The starting design was a 70-residue minibinder modelled against a serine O-acetyltransferase from Bacteroidota, of which the sequence below may be a single domain. All structures and outcomes described here came from computation, and none was measured in an experiment.

Target sequence: MCYPIDKYFIIDIHTKLGKGVQLAHPYSTILNAESIGENLYVNHLVTVGEKNGKKPRLGDNVQLHAGCMIIGGITIGSNVEIGAGAVVVKDVPNNAIVVGNPSRVIAYKS

Starting design: EDPMDRWQMPTPLRPGDDFSMELDHEAAILTLVFNDGSTRVIRFVSQNTAIERVRDAEGEAEHTLRRLPQ

Here is the predicted structure of the unmutated complex.
Amino acid sequence: MCYPIDKYFIIDIHTKLGKGVQLAHPYSTILNAESIGENLYVNHLVTVGEKNGKKPRLGDNVQLHAGCMIIGGITIGSNVEIGAGAVVVKDVPNNAIVVGNPSRVIAYKS
Amino acid sequence: EDPMDRWQMPTPLRPGDDFSMELDHEAAILTLVFNDGSTRVIRFVSQNTAIERVRDAEGEAEHTLRRLPQ
């Protein structure tokens, strides 16, 4: 059974956003960050959101895969990949590949 | 006074919509370019009013958007 579903992408316009953002089928994705650098890639069901009045900061060339959550006043470095379904509530260093809930770094990009 | 302040921008999507997005804070313009070549360009005139221009294969349309109090 297929339901007609309201499908929206939402961005808080305060978000400082670099160039080159690519959104691939971003159904139910919400972006609410302090800042996001250049070349963000984002899928569906992604939440970038505040916690306790603090918003995330994301660097350049970040990839946010389906269903991941980036929550609170944390810093995500540049050239980071956040795996599908990951729940990220702590800082992520540059070049990291992150998976899981709770999230952990499983590799680094070159 | 930043005319983009206090705006949240919902974007209704059709199945298969992919798009690029640029947000120009200096010009107060949000630009969406969809895979089918259609565009939405939103210029924020004030904290309560924006002008949206939609262009697709059917033609062009312009809409005044009003931010409702929350």

The binder lay against the target mainly through its first two strands. Along strand 1 and its flanking loops, binder W7, M9, T11 and L13 made backbone hydrogen bonds with target I13, I11, F9 and K7, respectively. Along strand 2 and the loop leading into it, binder D17, F19 and M21 paired in the same way with target H25, L23 and V21. Side chains from both stretches rested on a largely hydrophobic target surface, and binder M4 and F44 also reached target I13.

## Variant 1: R6K and F19N

Together, R6K and F19N were predicted to be damaging relative to the starting design. Binder R6, in a loop, had only grazed target H14, whereas binder F19 on strand 2 had sat against target F9, L23 and P26. The variant could not be placed reliably on the target. Putting a polar asparagine into that hydrophobic patch was the likelier cause, although the two replacements were not separated.

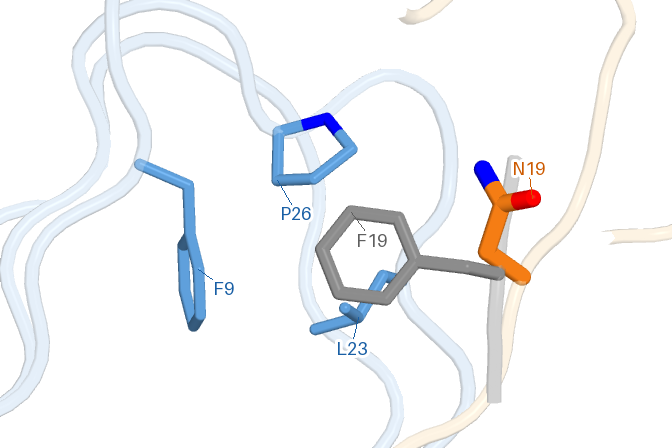
The F19N replacement, with the old side chain in gray, the new one in orange, and target F9, L23 and P26 in blue. Only one of the repeated predictions is pictured each time, with dashes for its possible hydrogen bonds; the discussion ignores those that don't recur across predictions.

## Variant 2: L23A

The replacement L23A was predicted to be damaging. The binder's leucine, on strand 2, had leaned on target L17, and with alanine no dependable binding arrangement emerged. A methyl group was probably too short to maintain that hydrophobic contact.

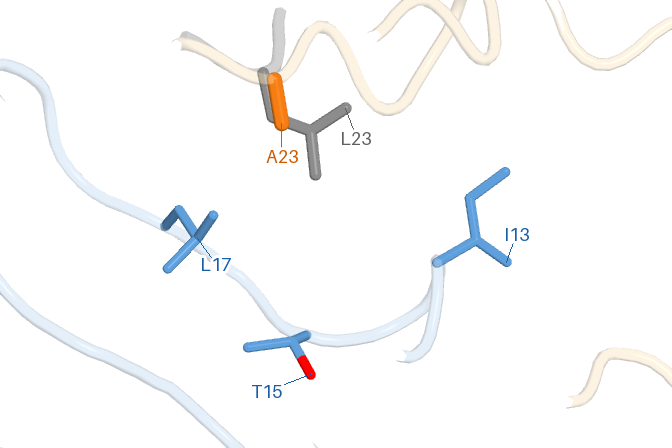
Binder L23A beside target I13, T15 and L17.

## Variant 3: P12E

P12E was predicted to be tolerated, and with no clear gain the starting design remained the running best. The proline on binder strand 1 had rested against target Y8, and the glutamate did the same. This suggested that the contact did not require a proline ring and left room for a charge.

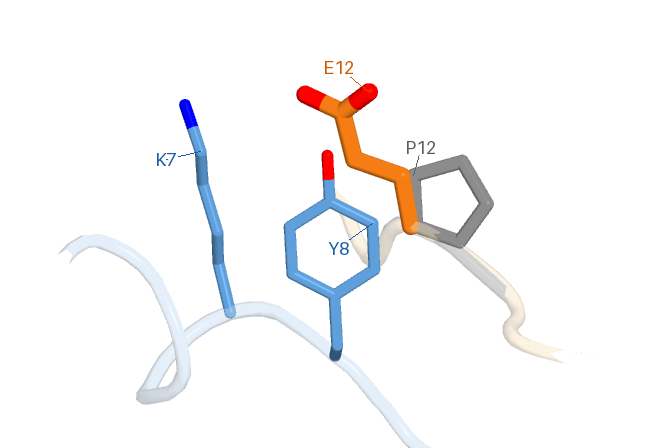
Binder P12E with target K7 and Y8.

## Variant 4: P10D

A damaging effect was predicted for P10D. Binder P10, also on strand 1, had lain against target Y8, but the aspartate variant gave no trustworthy model of the complex. A short, charged side chain may have been a poor substitute for nonpolar surface beside that aromatic ring.

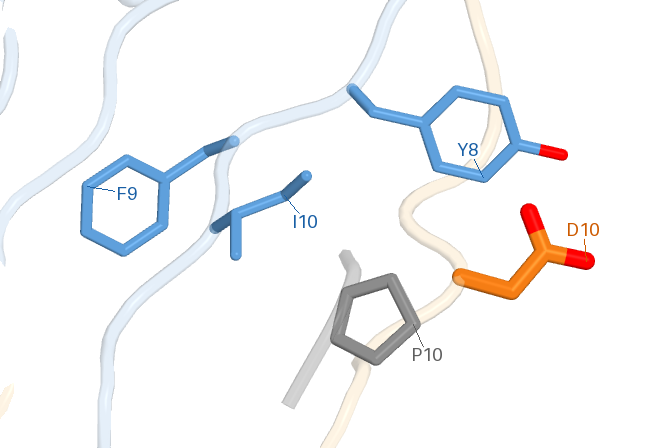
Binder P10D, overlaid on the earlier design's pose, near target Y8, F9 and I10.

## Variant 5: P15S

Exchanging proline for serine in P15S was predicted to be damaging. This binder loop residue had only brushed target Y27, so its contacts did little to explain why the variant's placement became uncertain. One possibility was that proline's rigidity helped shape the loop between the two binding strands.

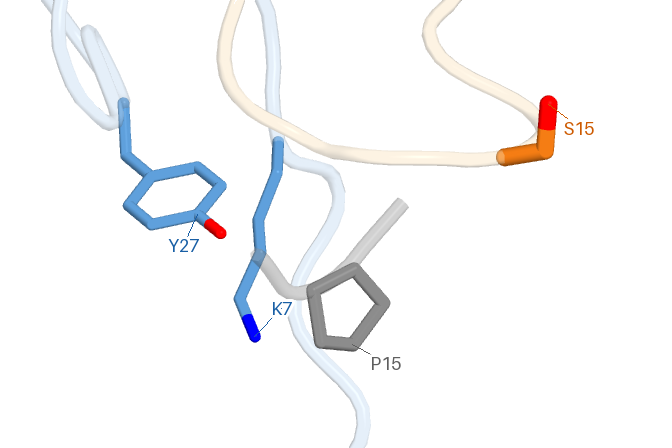
Binder P15S, superimposed on the earlier design's pose, with target K7 and Y27.

## Variant 6: W7N and M21L

The pair W7N and M21L was predicted to be damaging. Binder W7, in the loop before strand 1, had covered target I13 and paired with its backbone. Binder M21 on strand 2 had reached among target F9, I11, V21 and L23. No reliable complex was obtained for the variant. Losing the broad tryptophan ring, or trading flexible methionine for branched leucine, could each have disturbed the fit.

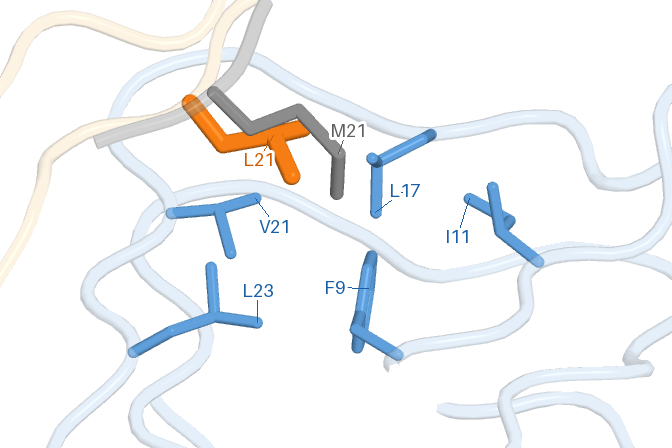
Binder M21L among target F9, I11, L17, V21 and L23.

## Variant 7: M4E

M4E came out as damaging in the prediction. The methionine, in a loop near the binder's N terminus, had rested on target I13, and the glutamate variant could not be positioned with confidence. A carboxylate was probably ill suited to covering that hydrophobic side chain.

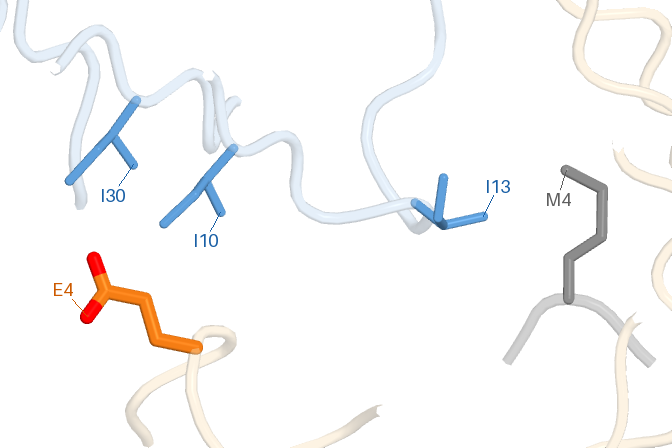
Binder M4E, overlaid on the earlier design's pose, with target I10, I13 and I30.

## Variant 8: F19Y and L30T

Combining F19Y with L30T was predicted to be severely damaging. Binder F19 had been seated against target F9, L23 and P26, while binder L30 on strand 3 had made only glancing contact with target I13. The variant had no convincing bound arrangement. The tyrosine hydroxyl may have been hard to accommodate in a nonpolar site, though the threonine could also have affected the binder's own packing.

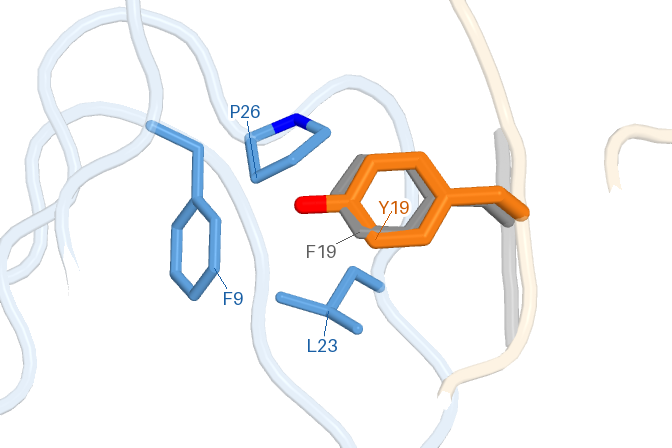
Binder F19Y, placed on the earlier design's pose, with target F9, L23 and P26.

## Variant 9: T11I

T11I was predicted to be advantageous, and this variant became the running best. Like the threonine before it, the isoleucine on binder strand 1 paired with the backbone of target F9 and lay against that residue. Binder L13 also gained a contact with target F9. Replacing a hydroxyl with hydrocarbon probably improved the packing around the aromatic ring, while keeping the beta-branched shape that suits a strand.

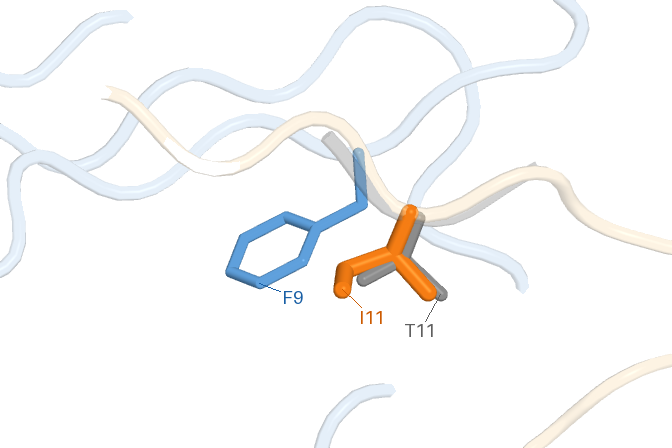
Binder T11I next to target F9.

## Variant 10: F19V and L30Y

Added to the running best carrying T11I, F19V and L30Y were predicted to be strongly damaging. The valine kept the backbone pairing and packing with target L23 but no longer reached target F9 or P26. The tyrosine met target I11 and I13, which the leucine had only skimmed, and hydrogen-bonded to the backbone of target I13.

Elsewhere, binder M9, L23 and H25 lost contacts with target I13, while binder S20 gained a hydrogen bond to target Q22 and binder E22 reached target K19 and G20. The new contacts apparently could not make up for the missing phenyl ring, the rearrangement around target I13, or both.

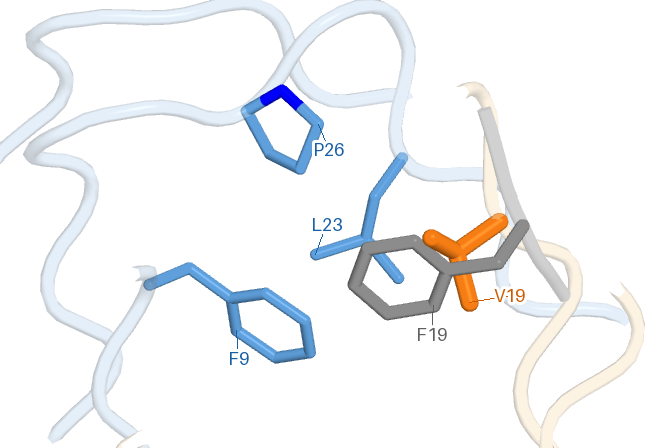
Binder F19V with target F9, L23 and P26.

## Variant 11: Q8R and D18S

Jointly, Q8R and D18S were predicted to be advantageous, and both joined T11I in the running best. On binder strand 1, the arginine kept the glutamine's contact with target I10 and added a salt bridge to target D12. On strand 2, the serine preserved the aspartate's hydrogen bonding to target H25 but gave up its packing against target A24 and H25. The new charge pair was a plausible source of the gain, but neither replacement was tried alone.

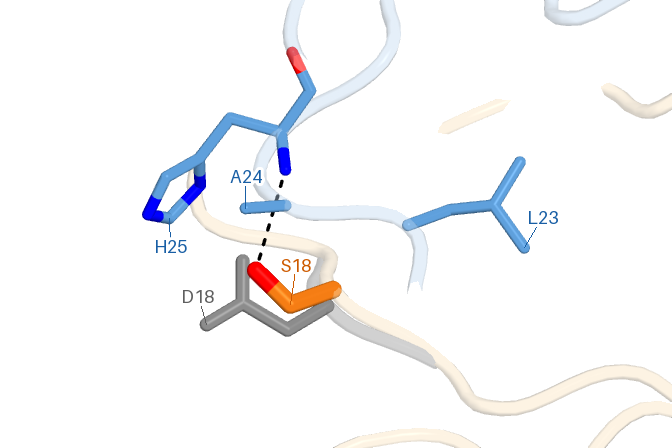
Binder D18S beside target L23, A24 and H25.

## Variant 12: P10I

An advantageous effect was predicted for P10I, which was carried forward in the running best. Where the proline had touched target Y8, the isoleucine spanned target Y8 and I10. Together with the damage predicted for aspartate here, this suggested that the position favored a hydrophobic side chain able to cover more of the target strand.

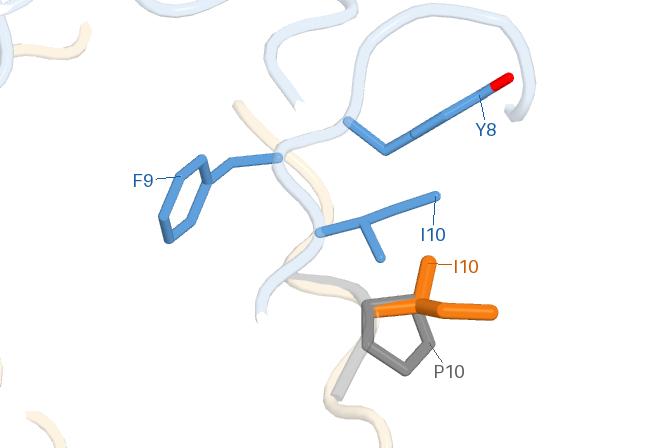
Binder P10I with target Y8, F9 and I10.

## Variant 13: D17E and F19Y

D17E with F19Y was predicted to be highly damaging. The glutamate in the binder loop retained the aspartate's backbone pairing with target H25. The tyrosine still paired with target L23 and lay against target L23 and P26, but the contact with target F9 disappeared. That loss and the similar outcome of variant 8 pointed toward the added hydroxyl, although a contribution from D17E could not be excluded.

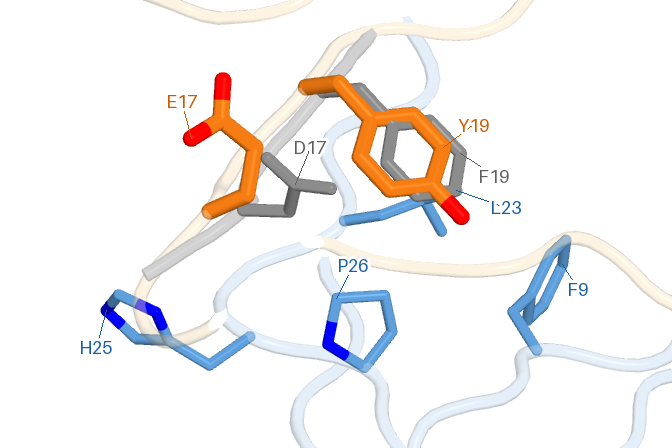
Binder F19Y and D17E with target F9, L23, H25 and P26.

## Variant 14: P12V and F19Q

The prediction for P12V and F19Q together was a severely damaging one. In the running best, binder P12 had only lightly touched target K7 and Y8, while binder F19 had occupied the patch formed by target F9, L23 and P26. The variant's position on the target was unresolved. Since binder position 12 had already accepted glutamate, the polar glutamine at position 19 was the more probable cause.

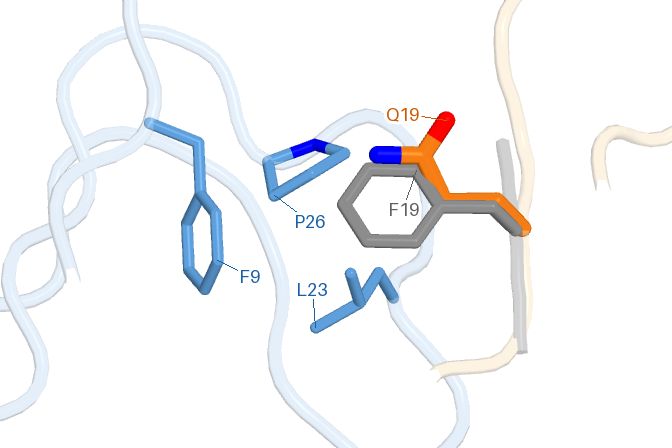
Binder F19Q near target F9, L23 and P26.

## Variant 15: L23I

L23I was predicted to be tolerated, leaving the running best unchanged. Both leucine and isoleucine at this strand 2 position contacted target I13 and L17, and in the variant binder L30 also settled against target I13. Compared with the earlier alanine, this suggested that hydrophobic bulk mattered more here than the exact branching.

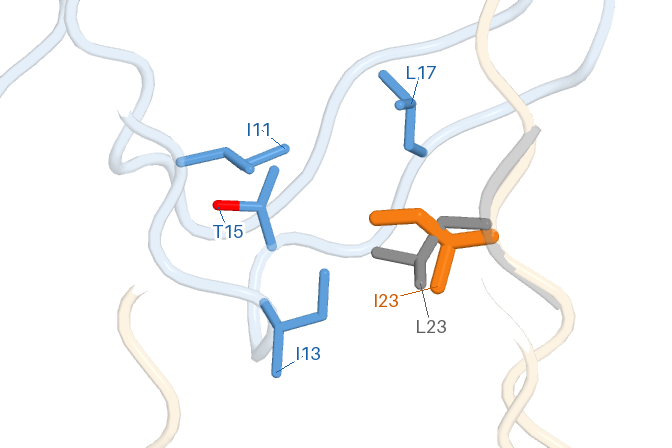
Binder L23I among target I11, I13, T15 and L17.

## Variant 16: L13Y and M21W

Introducing L13Y and M21W was predicted to be very damaging. Binder L13, in the loop after strand 1, had nestled among target K7, Y8, F9, P26 and Y27, and binder M21 among target F9, I11, V21 and L23. The variant yielded no dependable complex. Either large aromatic side chain may have overfilled its closely surrounded site.

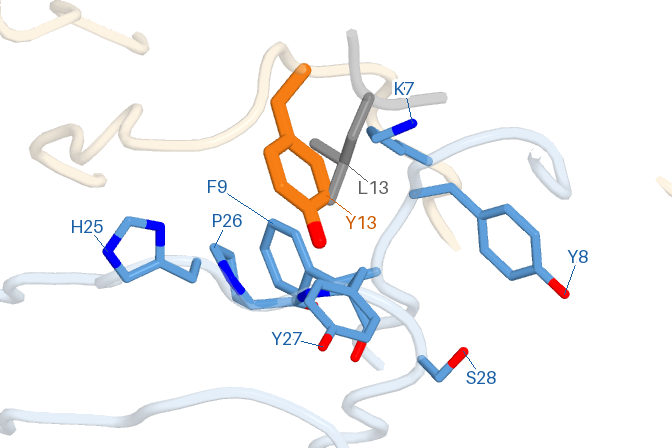
Binder L13Y with target K7, Y8, F9, P26 and Y27.

## The resulting design

The overall best was variant 12, which carried Q8R, P10I, T11I and D18S. It was predicted to be far better than the starting design, and its interface was modelled with confidence.

Final sequence: EDPMDRWRMIIPLRPGDSFSMELDHEAAILTLVFNDGSTRVIRFVSQNTAIERVRDAEGEAEHTLRRLPQ

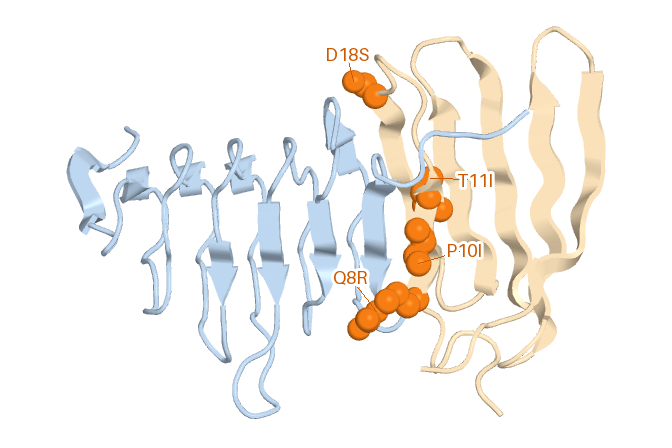
The whole final complex, with the target in pale blue, the binder in pale orange and the side chains changed by Q8R, P10I, T11I and D18S as orange spheres.

## What the predictions favored

The predictions favored a binder that paired its backbone with the target's strands and covered the adjoining hydrophobic surface with closely fitting side chains. On binder strand 1, this meant isoleucine at position 10 against target Y8 and I10, and isoleucine at position 11 against target F9. Arginine at binder position 8, facing target D12, was favored in combination with serine at position 18, while position 12 accepted either proline or glutamate.

Binder L13, F19 and M21 appeared to carry the center of the interface around target F9. Every variant that replaced one of them was predicted to be damaging, although each also held a second replacement. Toward target I13 and L17, the predictions favored keeping binder M4 and probably W7, with leucine or isoleucine at position 23. Proline was preferred to serine at binder loop position 15.

On the binder, the predictions argued against acidic residues at positions 4 and 10 and a very small side chain at position 23. With less certainty about the individual replacements, they also disfavored large aromatics at positions 13 and 21, and a smaller, polar or hydroxyl-bearing substitute for phenylalanine at position 19.